# A nanobody against a PemK/MazF family toxin

The target, a type II toxin-antitoxin system PemK/MazF family toxin from Streptosporangiales: MPHPSDPPKRGEIYWVDHNPARGSEQAGMRPGVIISRDSFNSRMRVVVVATMTSQVKPSLTKVAVMLPRNQPLKKEGQILSFQIMTIDKARLGGYMGCLDKNQIEDLKESLRFVWDL

The starting nanobody: QVQLVESGGGLVQAGGSLRLSCAASGRSLSDGVMAWFRQAPGKEREFVAAVLADGGTLYADSVKGRFTISRDNAKNTVFLQMNSLKPEDTAVYYCAATVEDIDYVEVGEMDYWGQGTQVTVSS

In silico complex, binder last:
Amino acid sequence: MPHPSDPPKRGEIYWVDHNPARGSEQAGMRPGVIISRDSFNSRMRVVVVATMTSQVKPSLTKVAVMLPRNQPLKKEGQILSFQIMTIDKARLGGYMGCLDKNQIEDLKESLRFVWDL
Amino acid sequence: QVQLVESGGGLVQAGGSLRLSCAASGRSLSDGVMAWFRQAPGKEREFVAAVLADGGTLYADSVKGRFTISRDNAKNTVFLQMNSLKPEDTAVYYCAATVEDIDYVEVGEMDYWGQGTQVTVSS
């Protein structure tokens, strides 16, 4: 299995505790992908993550990134580029995997779209 | 035909300890996740701790450092050691499990549920 980076790097996926559910979110342990750049992650006590979901909505074309099963998680899912949170590095759970190069480029494009950049 | 049976609940004073057990029957659950959730009156069921198929452990932020989950695959049993208990830990504790390993440990993803065991922490 790939090993986690120290400090965490963009594209790495960790278990994250989602505090009490808000709106349509379910409470529990979910994967979160690091979206903050590597230089930020090395200097700051926090990282920025995007939420992931197993409840895929194919209509979310530009504001989400589709992840096929086993690439890298066990089941297919989506990164929700509009659901981001800042978390202390100490709150990151165990390492789950890492996005590949193409997936990172898709994530960057989705984030640019969400922020109109 | 999987059944999960919790035991070890009870009344304890703040600062005390309890150890919960959950025995599974009907099939081996060693390839899946076994987890504890809890529900206080008037609140949603929330995640407490899990042991993954590879032996890795997950904890809710509210219990980290106080609770320890462990698993005995030979006995098809999961345990929750609860130390430094607080009144806010008062809840019905539910054992839950999946047949297969999963990437989302949430109420909707669990295949089986126990009936629950009451834990009451008095001040």
């Amino acid at each position: 299995m790939p090993h986690p980076s120290d400090p965490p790097k963009r594209g790495e996926i960790y278990w994250v505790d989602h505090n009490p559910a808000r709106g349509s979110e379910q409470a529990g342990m979910r994967p979160g992908v690091i979206i903050s750049r590597d230089s930020f992650n090395s200097r700051m006590r926090v990282v920025v993550v995007a939420t992931m979901t197993s409840q895929v909505k194919p209509s979310l074309t530009k504001v989400a990134v589709m992840l096929p099963r086993n690439q890298p998680l066990k089941k297919e899912g989506q990164i929700l580029s509009f659901q981001i949170m800042t978390i202390d590095k100490a709150r990151l759970g165990g390492y789950m995997g890492c996005l590949d190069k193409n997936q990172i480029e898709d994530l960057k494009e989705s984030l640019r779209f969400v922020w109109d950049l | 035909q999987v059944q999960l049976v919790e035991s070890g609940g009870g009344l304890v004073q703040a600062g005390g300890s309890l150890r919960l057990s959950c025995a599974a029957s009907g099939r081996s659950l060693s390839d899946g996740v076994m987890a504890w959730f809890r529900q206080a009156p008037g609140k949603e069921r929330e995640f407490v701790a899990a042991v993954l198929a590879d032996g890795g452990t997950l904890y809710a932020d509210s219990v980290k450092g106080r609770f320890t989950i462990s698993r005995d695959n030979a006995k098809n049993t999961v345990f929750l050691q609860m130390n430094s208990l607080k009144p806010e830990d008062t809840a019905v504790y539910y054992c839950a499990a999946t047949v297969e390993d999963i990437d989302y440990v949430e109420v909707g993803e669990m295949d089986y549920w126990g009936q629950g065991t009451q834990v009451t922490v008095s001040s």

The site centres on the toxin's strand residues Trp15, Met29, Arg30 and Pro31, flanked by loops carrying Gln26, Ser54 and Lys74. The nanobody's CDR3 makes most of the contacts, CDR2 leucines lie against Trp15, and framework Asp61 pairs with the target's Arg91. Numbering runs sequentially along each chain, without an antibody scheme.

Every structure and outcome here is computed, and none has been measured experimentally. Each mutant is built on and compared with the incumbent, the best design so far.

## CDR3 along the Met29 strand and Lys74 loop

V105T is predicted to weaken binding. The binder's Val105 packs on the target's Trp15 and shares a backbone hydrogen bond with Met29. Threonine keeps both and adds a bond to the Met29 backbone, while contacts elsewhere shift, including loss of the salt bridge from binder Asp103 to target Lys74. A hydroxyl may be a poor substitute for a methyl beside the indole.

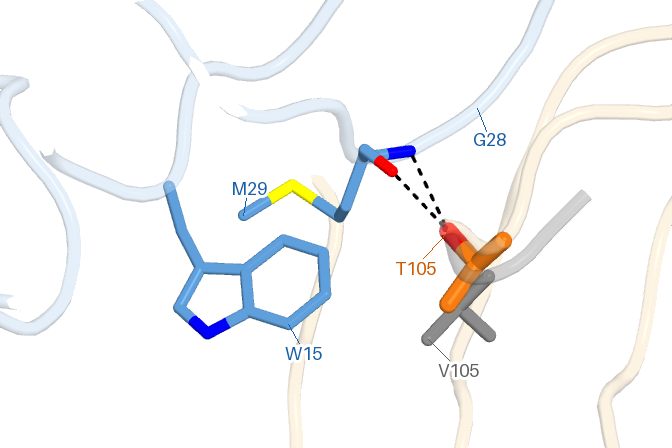
V105T beside the target's Trp15, Gly28 and Met29, with the old side chain gray, the new one orange and target residues blue. Dashes in these pictures mark polar contacts in a single prediction; the text follows the consensus of the predictions, so the two can differ.

With V107G/G108V, predicted affinity is far lower, and the model finds no convincing docking. Both original CDR3 residues only graze the target around Gln26, so lost contacts explain little. Moving the glycine may disturb the loop's conformation.

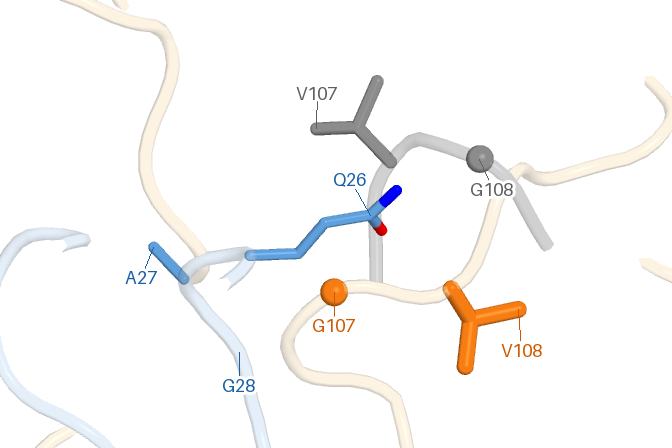
V107G/G108V laid onto the incumbent's pose, near the target's Gln26, Ala27 and Gly28.

D101L lowers predicted affinity. The binder's Asp101 lies against the target's Lys74 and forms a salt bridge with it. Leucine keeps only the packing, and plausibly makes a poor neighbour for a charged amine.

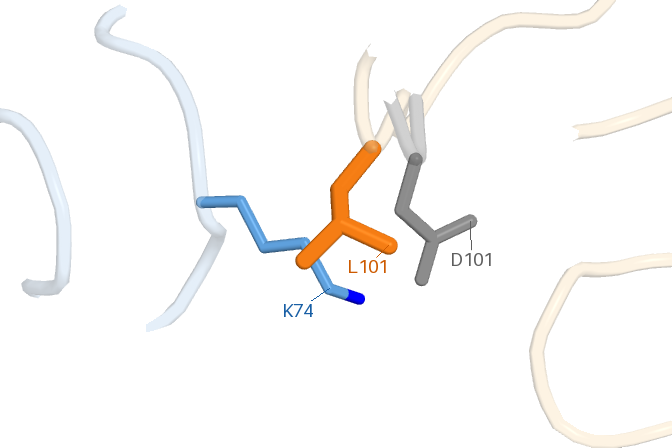
D101L next to the target's Lys74.

V105I is predicted to strengthen binding, and this mutant becomes the incumbent. Isoleucine makes the same contacts as valine, with the target's Trp15 and the Met29 backbone. I infer that its extra carbon covers the indole better, while its beta branch still suits an extended backbone.

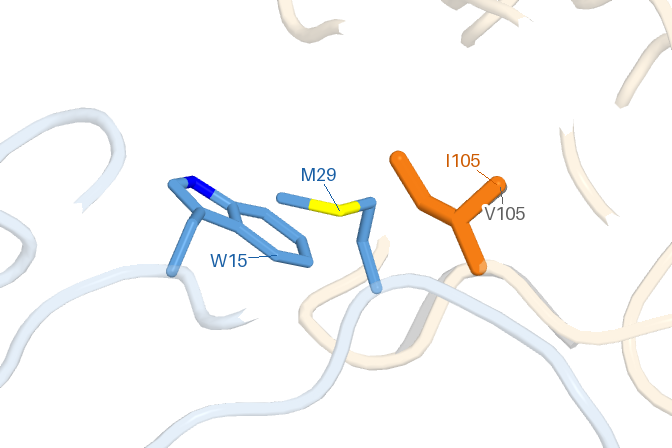
V105I against the target's Trp15 and Met29.

E106W leaves predicted affinity about the same and is not kept. The binder's Glu106 forms a salt bridge with the target's Arg30, whereas tryptophan packs on Arg30, Glu25 and Gln55. Nearby hydrogen bonds come and go, and the broader packing may roughly repay the lost charge pair.

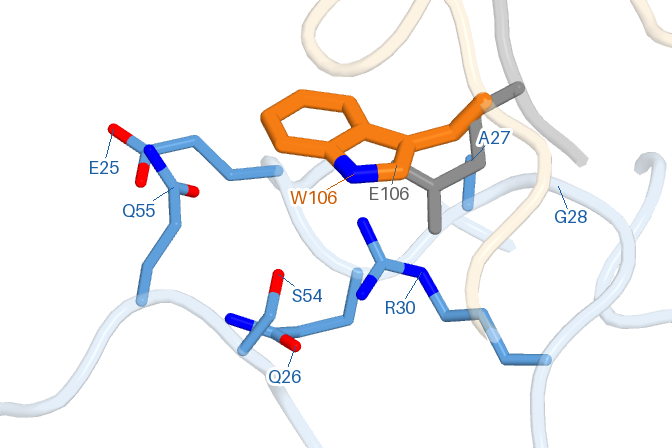
E106W among the target's Glu25, Gln26, Arg30 and Gln55.

Predicted affinity is higher with D101S, which is carried forward. Serine still touches the target's Lys74 without a salt bridge, so that bridge is dispensable. The contacts do not explain the gain, but a small polar group may sit here more comfortably than either leucine or a carboxylate close to the binder's Asp103.

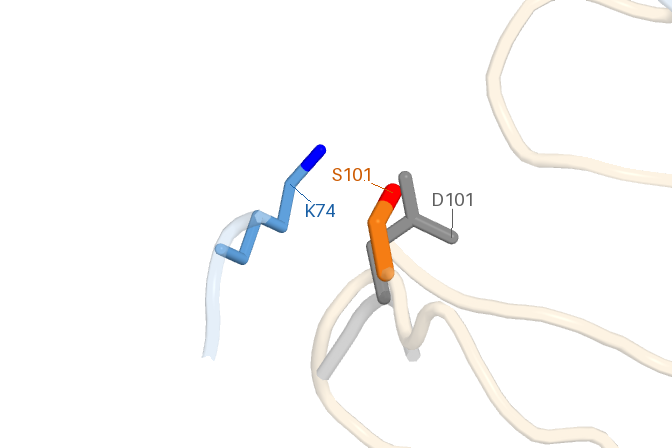
D101S beside the target's Lys74.

I105A is predicted to weaken binding sharply, leaving no reliable model of the complex. Alanine could in principle make the backbone bond to the target's Met29, so the likely loss is the side chain's hydrophobic cover of Trp15.

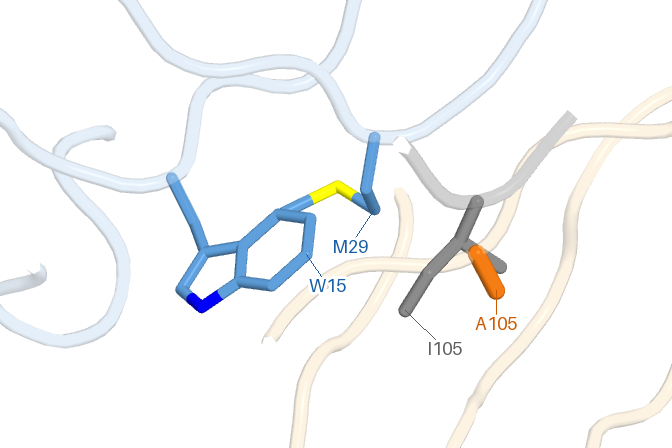
I105A laid onto the incumbent's pose, with the target's Trp15 and Met29.

## The Pro31 and Trp15 surfaces

For S101D/Y104F, predicted affinity is lower. Aspartate restores the salt bridge to the target's Lys74. Phenylalanine keeps the tyrosine's packing on Arg30, Pro31, Met52, Thr53 and Ser54 but loses its hydrogen bond to the Thr53 backbone. Since undoing D101S should itself cost something, the hydroxyl's worth remains uncertain.

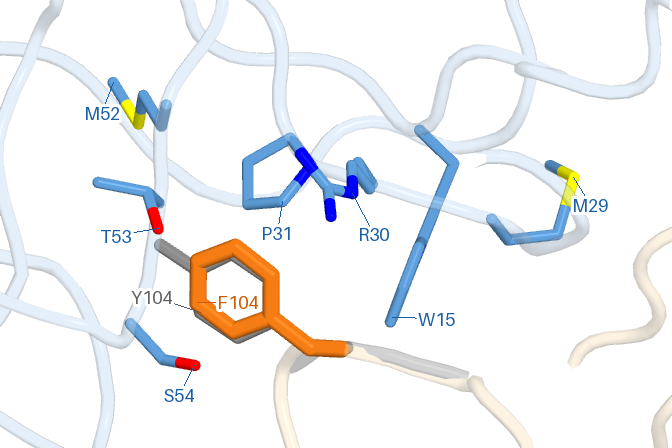
Y104F against the target's Arg30, Pro31, Met52, Thr53 and Ser54.

L52P/Y104T/I105S gives a far lower predicted affinity and no trustworthy pose. The binder's Leu52 in CDR2 and Ile105 both pack on the target's Trp15, and Tyr104 covers the surface around Pro31. Much nonpolar contact is probably lost at once, though no single change can be blamed.

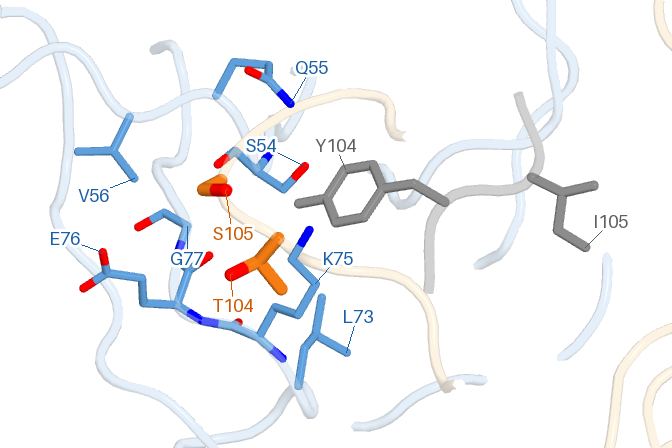
Y104T/I105S laid onto the incumbent's pose, with the target's Ser54, Gln55, Val56, Leu73 and Lys75 drawn.

L58F/I102V is predicted to weaken binding greatly. In CDR2, phenylalanine keeps the leucine's contacts with the target's Trp15 and Met29 and reaches Gly93, but binder Leu52 leaves Trp15 and binder Asp61 loses its contacts with target Asp17. CDR3 position 102 merely brushes Trp15 either way. I suspect the ring displaces its neighbours, although the pair does not isolate it.

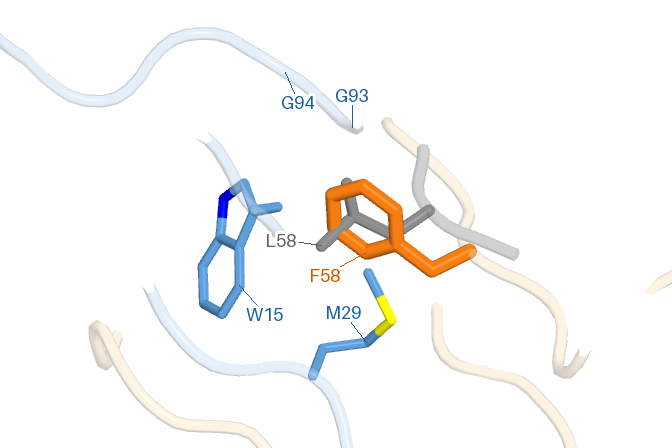
L58F near the target's Trp15, Met29, Gly93 and Gly94.

## CDR3 across Arg30 and Met29

Y59P/E106I raises predicted affinity, and both changes enter the incumbent. CDR2 position 59 hardly meets the target's Met29 as either residue. Isoleucine at 106 gives up the salt bridge to Arg30 and packs on both Arg30 and Gln26, whose methylene groups can suit a nonpolar partner. That packing may help, but so may a proline that stiffens the binder.

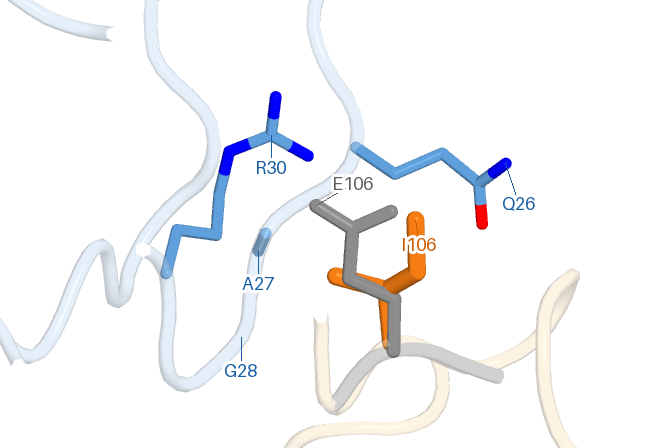
E106I beside the target's Gln26, Ala27, Gly28 and Arg30.

With I105D, predicted affinity is much lower and no dependable pose emerges. In the incumbent, Ile105 packs on the target's Met29 as well as Trp15. A carboxylate here would presumably have to shed water against nonpolar side chains, with no positive partner among them.

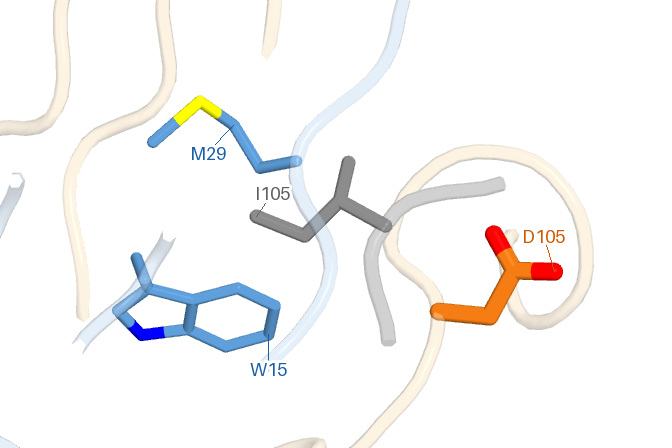
I105D with the target's Trp15 and Met29.

S101G/Y104G/I106T is predicted to weaken binding severely. Gly101 no longer packs on the target's Lys74, and Gly104 retains only glancing contacts, with no bond to Thr53. Thr106 stays on Arg30 but trades Gln26 for Ala27 and Gly28. The missing aromatic ring is the likeliest cause, though two new glycines may also loosen CDR3.

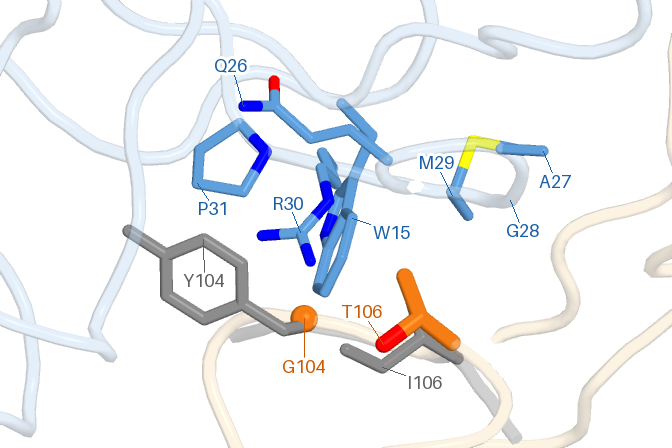
Y104G/I106T over the target's Trp15, Gln26, Met29, Arg30 and Pro31.

## The Leu73 and Pro31 patches

Predicted affinity is lower for D103S/I106T. The binder's Asp103 packs on the target's Leu73, Lys74 and Met96, and engages Lys74 through both a salt bridge and a hydrogen bond to its backbone. Serine reaches only Leu73, while Thr106 keeps Arg30 and loses Gln26. Either loss could account for the result.

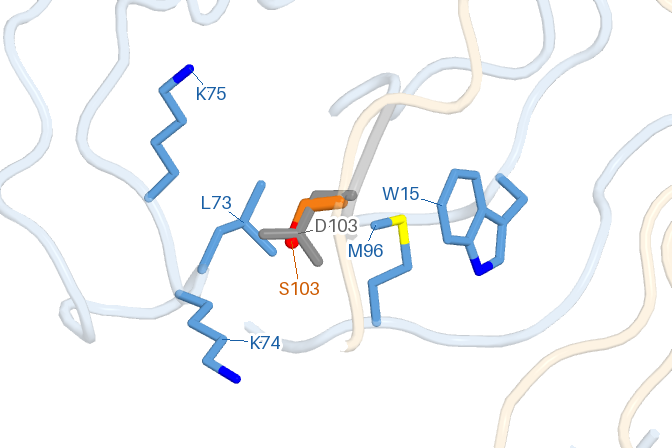
D103S near the target's Leu73, Lys74, Lys75 and Met96.

Y104S on its own is predicted to weaken binding. Serine only skims the surface that tyrosine covers, losing the packing from the target's Arg30 and Pro31 across to Ser54, along with the Thr53 hydrogen bond. A hydroxyl seems little use without the ring that positions it and fills the space.

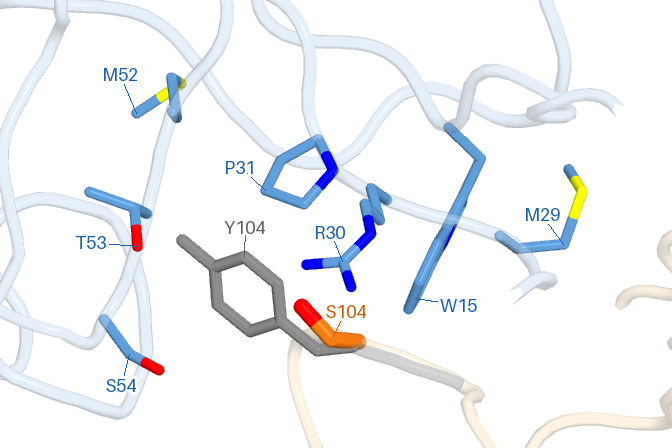
Y104S facing the target's Arg30, Pro31, Met52, Thr53 and Ser54.

L58Y/Y104S has a far lower predicted affinity, and its placement on the target is unresolved. Because Y104S alone does less harm, replacing the binder's Leu58 appears to add to the damage. As with phenylalanine, an aromatic ring may fit poorly against the target's Trp15 and Met29.

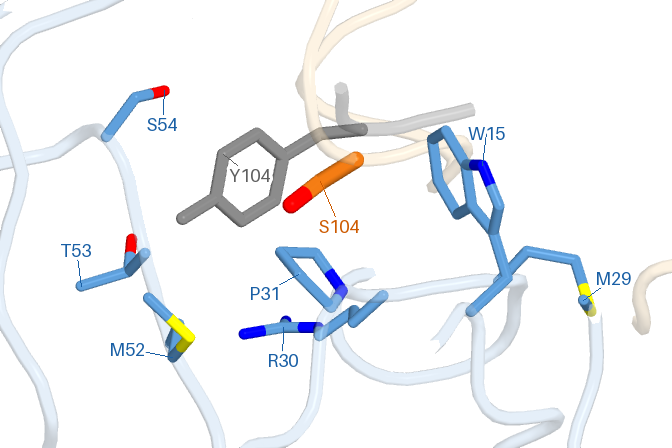
The Y104S change of L58Y/Y104S, with the target's Trp15, Met29, Arg30, Pro31 and Thr53.

## The Gln26 and Lys75 edges

D54N/I102V/G108S is predicted to strengthen binding, and all three changes are kept. CDR2 position 54 has no persistent target contact, and position 102 still just grazes Trp15. Ser108 retains glycine's backbone hydrogen bond to the target's Gln26 and adds another through its side chain. That bond is the visible gain, though it is not tested alone. Finding Val102 tolerated here also strengthens the suspicion of Phe58 earlier.

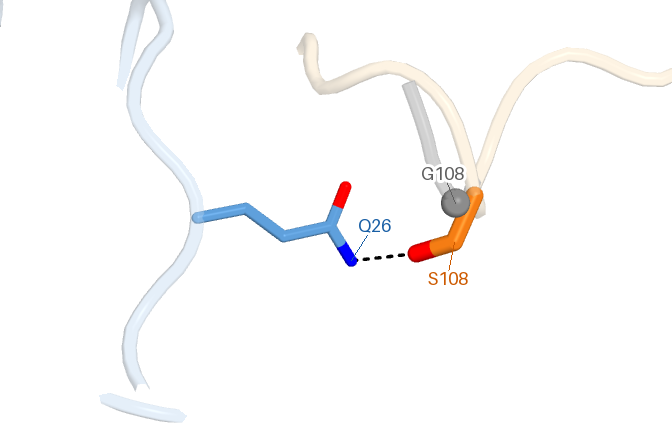
G108S next to the target's Gln26.

D103E/I105L/E109Y makes predicted affinity far lower. Glu103 keeps the aspartate's contacts and adds a bond to the target's Lys75 backbone. Leu105 stays on Trp15 but stops packing on Met29, and Tyr109 exchanges a salt bridge with Lys75 for hydrogen bonds to Ser54 and Gln55. The binder's Ser108 also loses its bonds to Gln26, suggesting that CDR3 has shifted, though which change drives this is unclear.

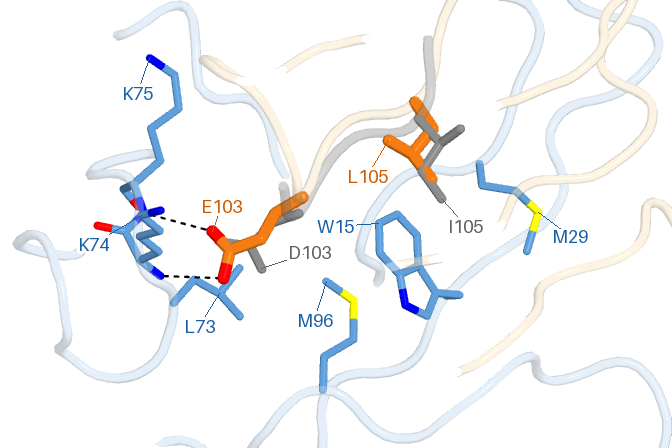
D103E/I105L with the target's Trp15, Met29, Leu73, Lys74, Lys75 and Met96.

## The whole interface

The best design overall carries D54N/Y59P/D101S/I102V/V105I/E106I/G108S. Its predicted affinity is far higher than that of the starting nanobody, and its interface is modelled with confidence.

Its sequence: QVQLVESGGGLVQAGGSLRLSCAASGRSLSDGVMAWFRQAPGKEREFVAAVLANGGTLPADSVKGRFTISRDNAKNTVFLQMNSLKPEDTAVYYCAATVESVDYIIVSEMDYWGQGTQVTVSS

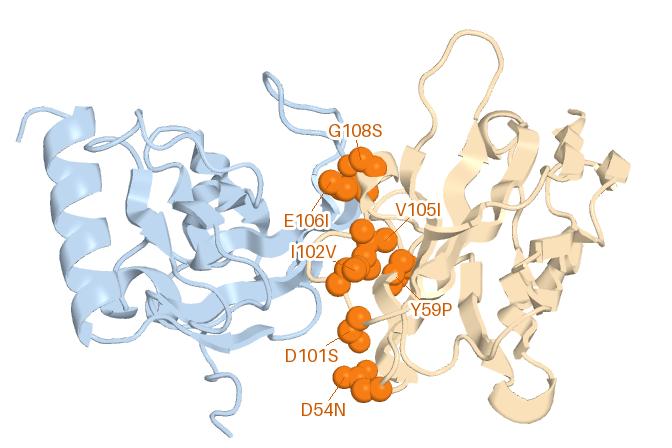
The final complex, with the target pale blue, the binder pale orange and side chains that differ from the start as orange spheres.

The predictions favor a nonpolar centre built on binder positions 104 and 105. At 105 they prefer isoleucine, packed on the target's Trp15 and Met29 and paired with the Met29 backbone. At 104 they favor tyrosine, spanning Pro31 and Met52 and bonding to the Thr53 and Ser54 backbone. Leucine at 58 covers the same tryptophan and methionine from CDR2.

Around this centre, they favor a small polar residue at 101. With less certainty, since the changes come in groups, they support aspartate at 103 against the Lys74 loop, isoleucine at 106 on Arg30, serine at 108 for Gln26, and glutamate at 109 for Lys75. Framework Asp61 and Lys64 hold the target's Arg91 and Ala90 in the model, but are never varied.

The changes to avoid are small, polar or charged residues at 105, small residues at 104, leucine at 101 and probably aromatics at 58. A salt bridge is not by itself a reason to keep a residue, as the best design does without those originally made by positions 101 and 106.